The target is a DUF4286 family protein from Bacteroidota.

Target sequence: MIIYNVTVKIDNSVHDEWLEWMKEVHIPDVMATGLFIDSKICKVVVDDDDGGTYSIQYTANSMDDYNKYQKEFAAKLQEEHTTKYKDKFVAFRTIMVVSKEFKL

Starting nanobody, with both chains numbered sequentially: QGQLVESGGGLVQPGGSLRLSCADAGSEISIYGSAWYRQAPGKERELVARINKFDIITYADFVKGRFTISRDNAKSTLYLQMNSLKPEDTAMYYCARDNPEPHRPLFYWGQGTRVTVSA

The two are predicted to dock like this:
């Protein structure tokens, strides 16, 4: 299993609008590709963060599914976000391989 | 920019069918994501079906194969074919088109068309 994590710091001037758009449009469009089995958007809890920092996590079944997402969909989806919120955010991406999952 | 105008609502018996249409005078229905939402009295608006910019379709779980979303790019019209209608499908149905601009509402909305399913 692969976790594709995107950390976004979003400017306060567009925060509420951006969060609603992420929940209603952007994340659903990423999930609609069928290449991720679940997703979470989480507010990052930090001291002195007067803006909005969020972690958006997408779980893929395999590296092949993630690579297909990158090849076929990622550029257009990222361009949509960048065009809509130009100069209002920074993003950092981390690709993680699940070593072991623990359940209660 | 266009106006979205829904039509095709009405009164129908359980098990019946209706076809909803949404005309986009701005001819942008095919460029952006488009969707049908519904709102029953006293309830929050909920997604029924969506076609995104990749032409990928998603349905709400309650649809269970009864509804089909489609669009005709030449006519700039979004459709919802509704079959096997149930009383719980009674609601105002709204067409929505994604708004790509920041600092504006997320969607352009139509005024809605009423669907009533009663015995």
């Amino acid at each position: 299993m692969i976790i594709y994590n995107v950390t976004v710091k979003i400017d306060n001037s567009v925060h509420d609008e951006w969060l609603e758009w992420m929940k209603e449009v952007h994340i659903p469009d990423v999930m609609a590709t069928g290449l991720f089995i679940d997703s979470k958007i989480c507010k990052v809890v930090v001291d002195d963060d007067d803006g909005g920092t969020y972690s958006i996590q997408y779980t893929a079944n395999s590296m092949d599914d993630y690579n297909k997402y990158q090849k076929e969909f990622a550029a257009k989806l990222q361009e949509e976000h960048t065009t809509k919120y130009k100069d209002k955010f920074v993003a950092f991406r981390t690709i993680m391989v699940v070593s072991k999952e623990f359940k209660l | 920019q266009g106006q979205l105008v829904e039509s095709g609502g009405g009164l129908v018996q359980p098990g019946g069918s209706l076809r909803l249409s949404c005309a986009d005078a701005g001819s942008e229905i095919s460029i952006y994501g488009s969707a049908w939402y519904r709102q029953a009295p006293g309830k929050e608006r909920e997604l029924v079906a969506r076609i995104n910019k990749f032409d990928i379709i998603t349905y709400a779980d309650f649809v269970k194969g009864r509804f089909t979303i489609s669009r005709d790019n030449a006519k700039s019209t979004l459709y919802l074919q509704m079959n096997s209608l149930k009383p719980e499908d009674t609601a105002m149905y709204y067409c929505a088109r994604d708004n790509p601009e920041p600092h504006r509402p997320l969607f352009y909305w139509g005024q809605g068309t009423r669907v009533t399913v009663s015995a």

All structures and outcomes here are computed predictions, and none has been measured.

## Mutant 1: R50→W/F54→I

The CDR2 pair R50→W/F54→I scores far below the starting design, which remains the current lead. In the lead, binder R50 forms a salt bridge with target D29, and binder F54 lies against target F73, K76 and L77. The mutant cannot be placed reliably on the target, and this pair alone cannot show which change costs more.

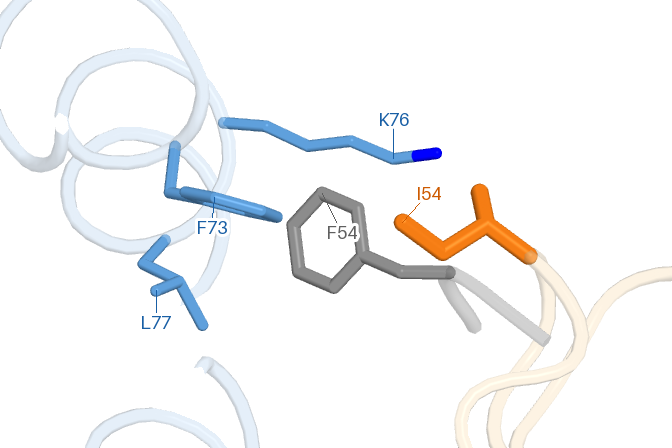
F54→I laid onto the earlier design's pose, with the old side chain gray, the new one orange, and target F73, K76 and L77 blue. These views use one predicted model apiece and draw its polar contacts as dashes; the description keeps to bonds found in a majority of the models.

## Mutant 2: F54→E/T58→Y

F54→E/T58→Y is predicted to be very harmful. An acid replaces the ring beside target F73 and L77, and a bulky tyrosine replaces the threonine touching target A32. No dependable pose emerges, so a charge near nonpolar side chains and crowding at A32 are only possible causes.

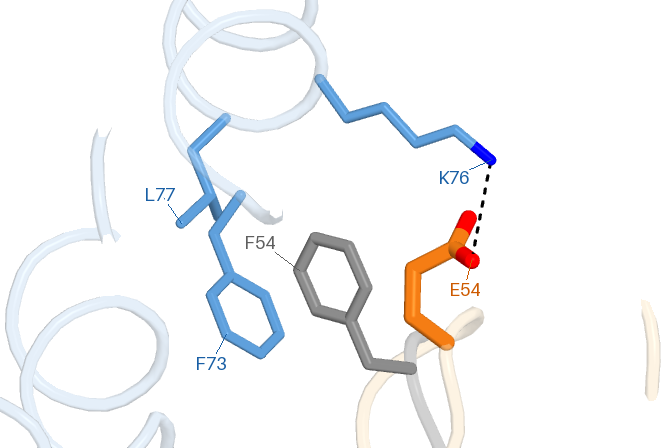
F54→E beside target F73, K76 and L77.

## Mutant 3: N52→F

With N52→F in CDR2, the design comes out behind in the prediction. The small, polar asparagine rests against target D29. A phenyl ring probably suits that acidic neighbor poorly, although the mutant's placement is too uncertain to confirm it.

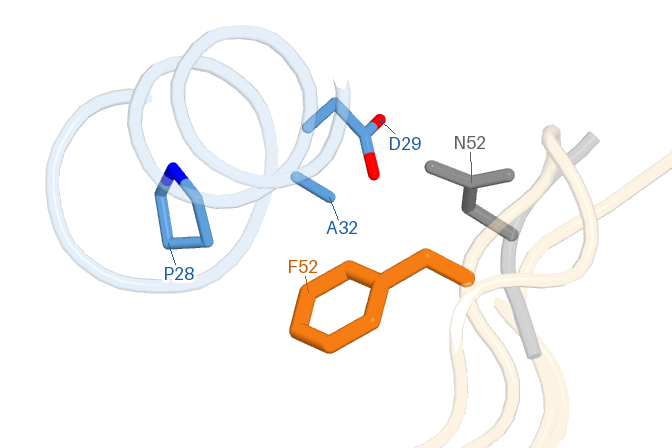
N52→F near target P28, D29 and A32.

## Mutant 4: R50→F

R50→F alone is expected to give a much weaker binder. Phenylalanine cannot reproduce the salt bridge to target D29, and no convincing complex is modelled. Both mutants with an aromatic residue here fare badly, which suggests that the charge pair matters.

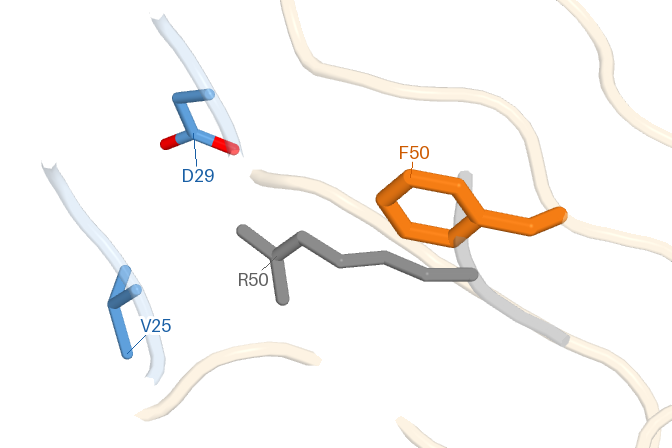
R50→F with target V25 and D29.

## Mutant 5: P102→V

In CDR3, P102→V is predicted to be harmless, scoring about level with the lead, and is not kept. Proline only grazes target E17 and K84. Valine settles against target Y85, and binder H103 gains a hydrogen bond to target E17, but the added contacts bring no clear advantage.

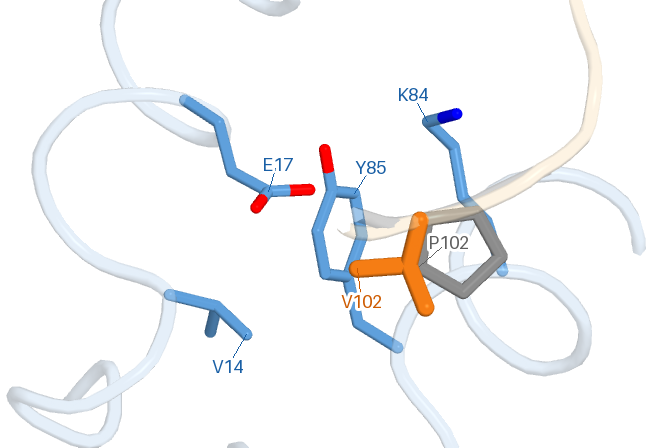
P102→V among target V14, E17, K84 and Y85.

## Mutant 6: H103→G/L106→R

H103→G/L106→R scores below the current lead. Binder H103 originally touches target V14 and makes a backbone hydrogen bond to E17, while binder L106 covers target E20, W21 and E24. Removing one side chain and charging the other may loosen CDR3, but there is no trustworthy pose, and the effects cannot be separated.

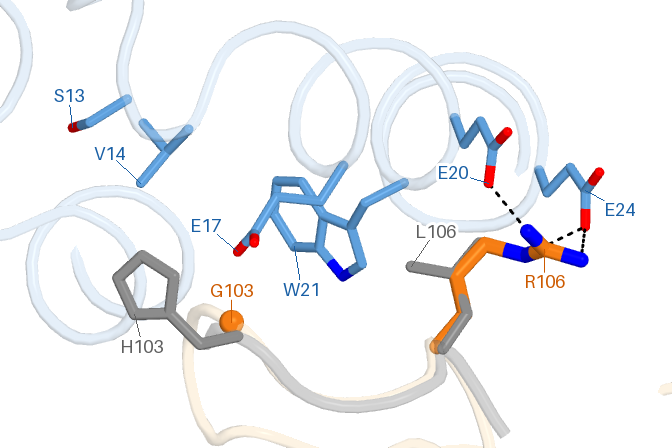
H103→G/L106→R with target V14, E17, E20, W21 and E24.

## Mutant 7: T58→E/H103→R

The prediction puts T58→E/H103→R far behind. Binder T58 and H103 touch the nonpolar target residues A32 and V14, respectively. Long, charged replacements may suit those spots poorly, though the binding geometry is unresolved and neither change can be singled out.

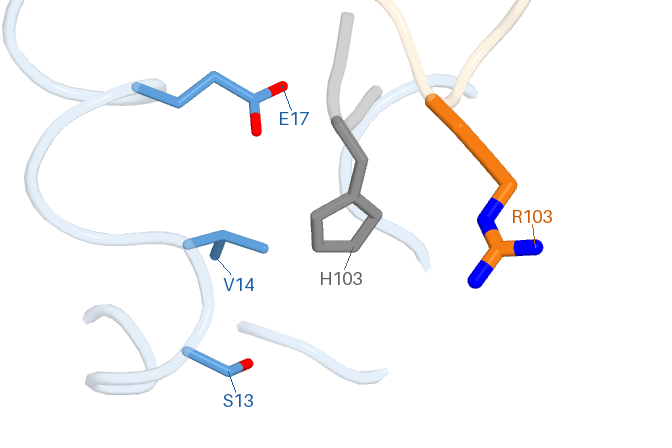
H103→R laid onto the earlier design's pose, near target S13, V14 and E17.

## Mutant 8: L106→I

L106→I is predicted to be helpful, and this mutant becomes the current lead. Isoleucine covers the same target residues as leucine, E20, W21 and E24, and binder framework residue Y37 gains a hydrogen bond to target E24. Branching closer to the backbone may seat the side chain better on this helix while keeping it hydrophobic.

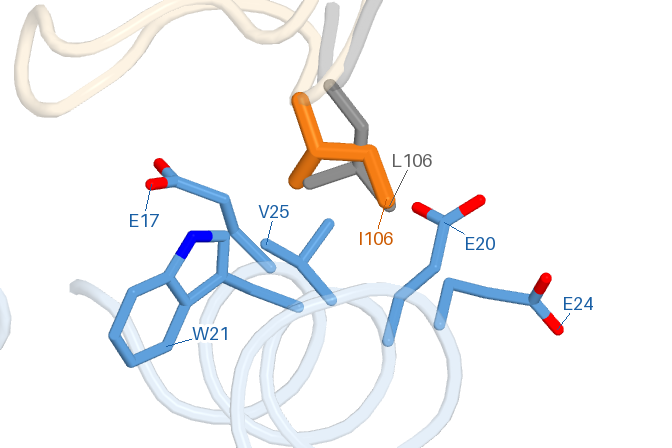
L106→I against target E20, W21 and E24.

## Mutant 9: I56→L/R104→G

I56→L/R104→G comes out ahead in the prediction, and both changes carry forward. Binder I56 touches only target A32 in the preceding lead, whereas leucine also reaches T33 and F73. Binder R104 hardly meets target E17, whereas glycine makes a backbone hydrogen bond to it.

Elsewhere, binder R50 gains contact with target V25, and binder N52 hydrogen bonds to target D29. Broader packing in CDR2 or a more flexible CDR3 could each contribute, and neither change is tested alone.

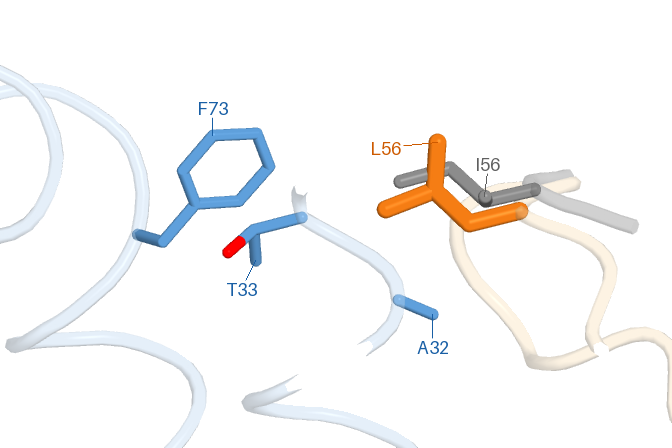
I56→L beside target A32, T33 and F73.

## Mutant 10: D98→L

The CDR3 change D98→L scores far below the current lead. The aspartate sits near the like charges of target D29 and E80, so a neutral residue might seem preferable. Leucine does contact target V25, and binder P102 meets target Y85. However, binder G104 loses its backbone hydrogen bond to target E17, and binder I106 and F107 lose contact with target E24. The aspartate may support the loop's shape in a way that outweighs any repulsion.

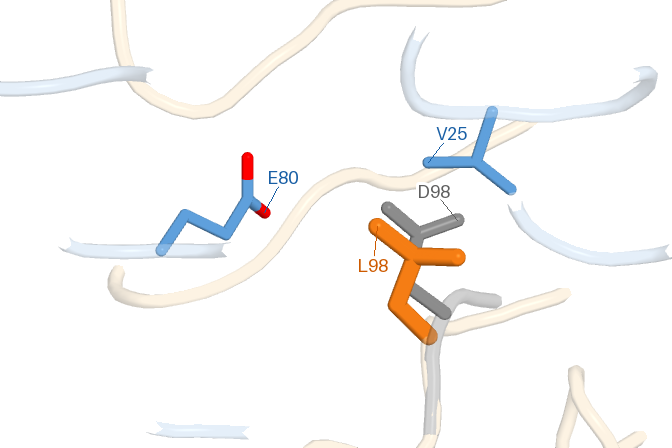
D98→L near target V25 and E80.

## Mutant 11: N52→H

N52→H is expected to make a weaker binder. Histidine preserves the hydrogen bond to target D29 and reaches P28 and A32, and binder T58 also gains contact with A32. In exchange, binder Y37 loses its hydrogen bond to target E24, and binder R50 and L56 part from target V25 and F73, respectively. The larger residue seems to fit at its neighbors' expense.

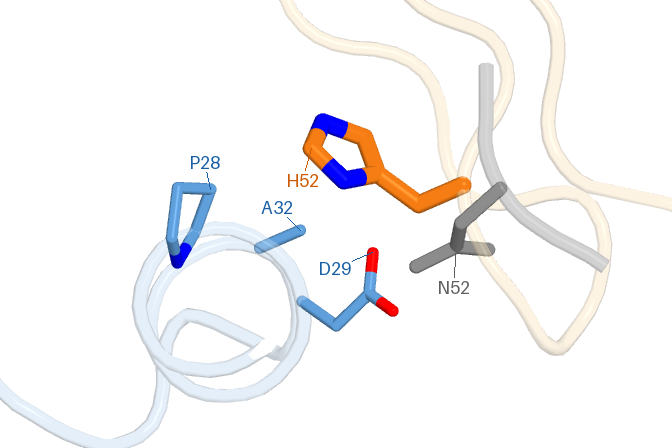
N52→H with target P28, D29 and A32.

## Mutant 12: T58→I

T58→I scores above the current lead and is carried forward. Threonine only brushes target P28 and A32, and isoleucine is similarly marginal against P28, M31 and A32. Binder G104 also loses its backbone hydrogen bond to target E17. A hydrophobic side chain plausibly suits the nonpolar patch, but the contacts do not explain the gain.

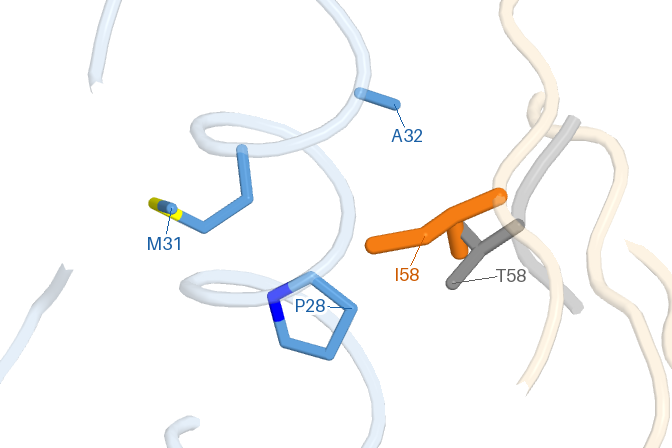
T58→I near target P28, M31 and A32.

## Mutant 13: I106→R

I106→R is predicted to be strongly harmful. Arginine retains contact with target E20 and W21, forms a salt bridge with E24 and makes a backbone hydrogen bond to E17. Binder F54 and I58 gain packing too, while binder H103 loses its backbone hydrogen bond to target E17. The contacts hardly account for so large a drop. Despite the surrounding acids, the site at target W21 appears to prefer a compact hydrophobic partner.

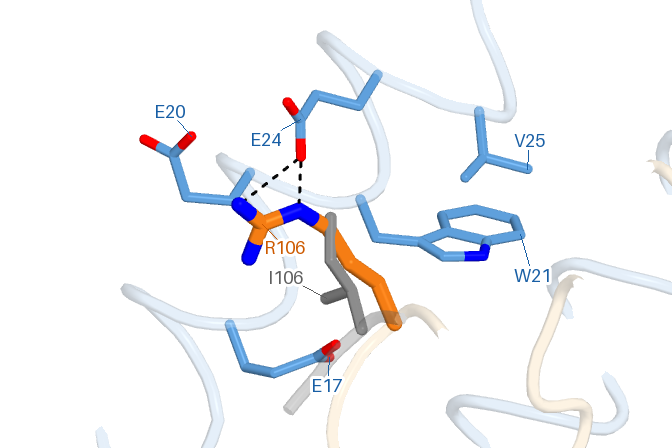
I106→R among target E17, E20, W21 and E24.

## Mutant 14: D98→M

With D98→M, the design falls far behind in the prediction. Both side chains touch target V25. Binder R50 trades its contact with V25 for a hydrogen bond to the backbone of target E24, and binder I58 gains target P28 and A32. As with leucine at position 98, binder I106 loses contact with target E24, which again suggests that the aspartate helps position CDR3.

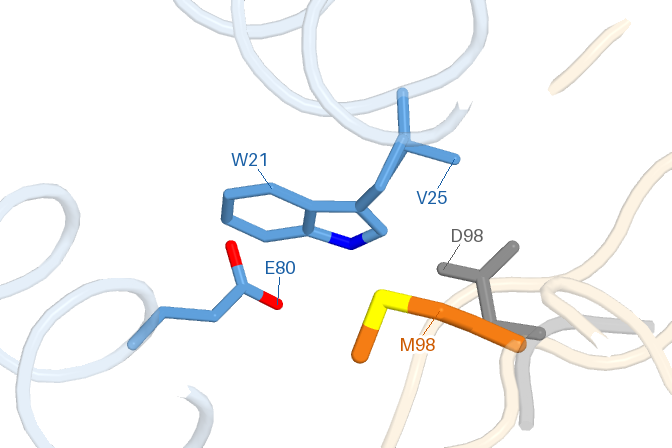
D98→M near target W21, V25 and E80.

## Mutant 15: P102→Q

P102→Q scores below the current lead. Proline skims target E17, K84 and Y85, while glutamine lies against V14, Y85 and K88 and hydrogen bonds to the K84 backbone. Next door, binder H103 loses its backbone hydrogen bond to target E17. Since valine is tolerated in the starting design, the cost may come from accommodating a longer, polar side chain more than from losing proline.

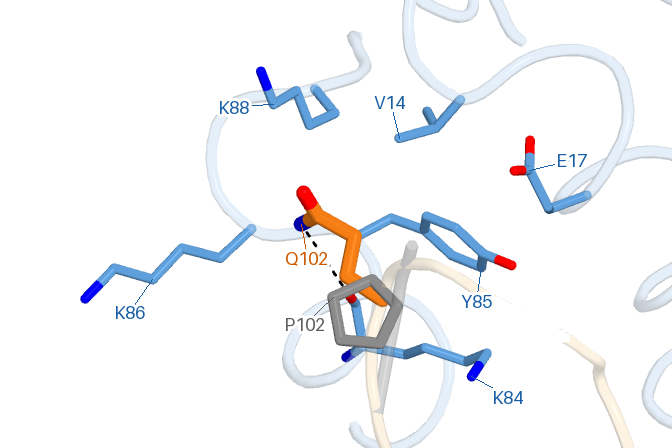
P102→Q with target V14, E17, K84, Y85 and K88.

## Mutant 16: N52→S

N52→S is expected to yield a stronger binder, and the mutant takes over as the current lead. Serine stays against target D29, as asparagine does, and binder I58 now sits against target M31 and A32. A smaller polar residue may let this part of CDR2 settle closer to the helix.

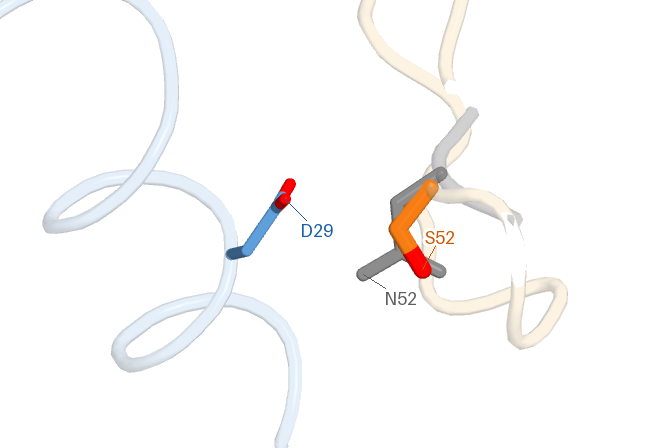
N52→S beside target D29.

## Mutant 17: G104→Y

G104→Y is predicted to be harmful. Glycine makes only glancing contact with target E17. Tyrosine lies along target D16 and E17 and hydrogen bonds to the D16 backbone and to E20, while binder P102 gains contact with target K84. These additions do not explain the decline, and the loop may simply benefit from glycine's backbone freedom.

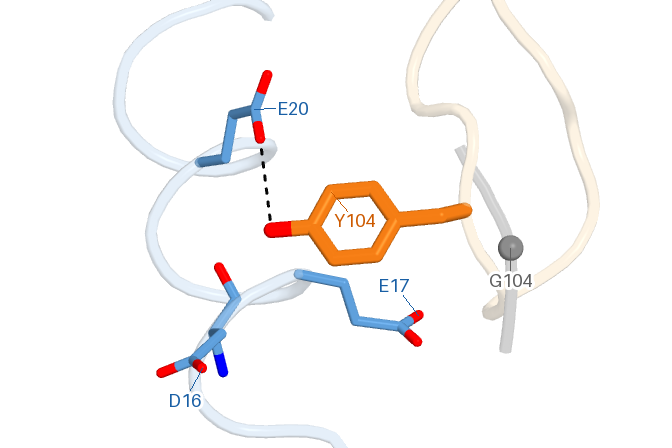
G104→Y with target D16, E17 and E20.

## Mutant 18: S52→I

The prediction leaves S52→I far behind the current lead. Isoleucine still touches target D29 but offers the acid a branched hydrocarbon in place of a hydroxyl. Binder R50 loses target V25, and binder F54 gains target F73 while losing L77 and E80. Together with the phenylalanine and histidine mutants, this suggests that bulk at position 52 disturbs CDR2.

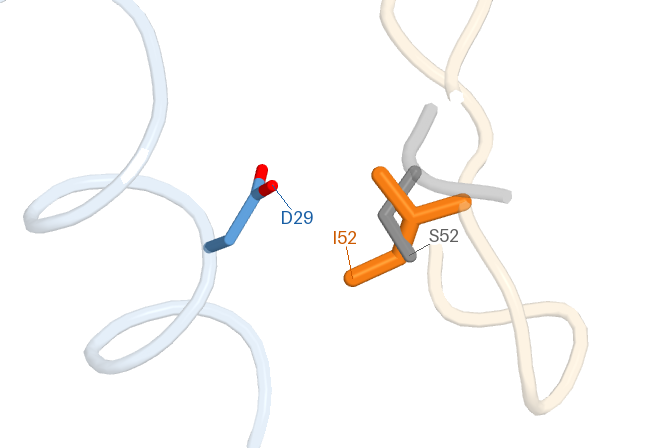
S52→I beside target D29.

## Mutant 19: F54→H

F54→H comes out about even in the prediction and is not adopted. Phenylalanine rests on target K76, L77 and E80. Histidine keeps K76, gives up L77 and hydrogen bonds to E80, while binder I58 loses target M31. The new polar interaction may roughly offset the lost packing.

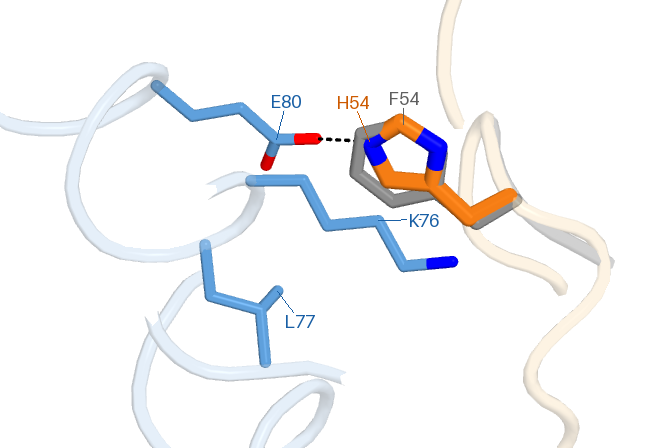
F54→H with target K76, L77 and E80.

## Overall best design

Mutant 16 ranks highest, carrying N52→S/I56→L/T58→I/R104→G/L106→I. It scores far above the start, and its interface is predicted with confidence.

Final sequence: QGQLVESGGGLVQPGGSLRLSCADAGSEISIYGSAWYRQAPGKERELVARISKFDLIIYADFVKGRFTISRDNAKSTLYLQMNSLKPEDTAMYYCARDNPEPHGPIFYWGQGTRVTVSA

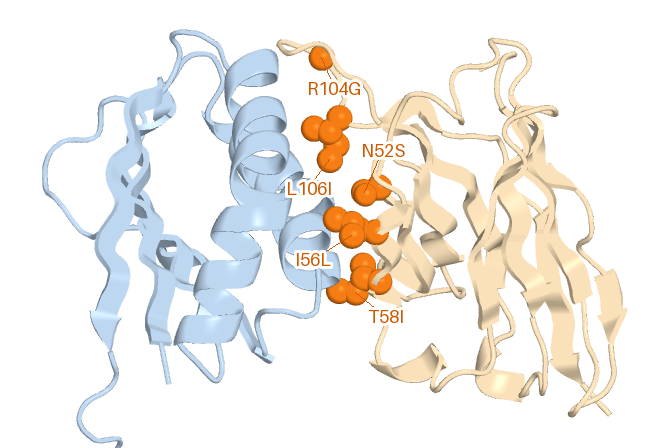
The whole final complex, with the target pale blue, the binder pale orange and the side chains that differ from the start as orange spheres.

## What this target wants from a binder

The predictions favor a binder that combines hydrophobic packing with polar partners for the acids on this largely helical surface. In CDR2, that means R50 paired with target D29 and a small polar residue at position 52, where serine is the best of those tried. Binder K53 forms a salt bridge with target E80, though it is never varied. At binder position 54, phenylalanine and histidine rings serve about equally. Around target M31 and A32, isoleucine is favored at binder position 58, while L56 is supported only jointly with G104.

In CDR3, the predictions favor isoleucine at 106 against target W21, glycine over tyrosine at 104, and aspartate at 98 despite the nearby negative charge. Proline or valine suits position 102. The modelled interface also includes binder Y37 hydrogen bonding to target E24, binder F107 against target E24 and V25, and backbone hydrogen bonds from binder N99 and E101 to target K84 and from binder H103 to target E17. None of these binder residues is tested individually.

On the binder, the predictions disfavor an aromatic residue at 50, bulk at 52, leucine or methionine at 98, glutamine at 102 and arginine at 106. Several of these changes add contacts locally and still fall behind, so a new side chain is best judged together with its effect on the rest of the interface.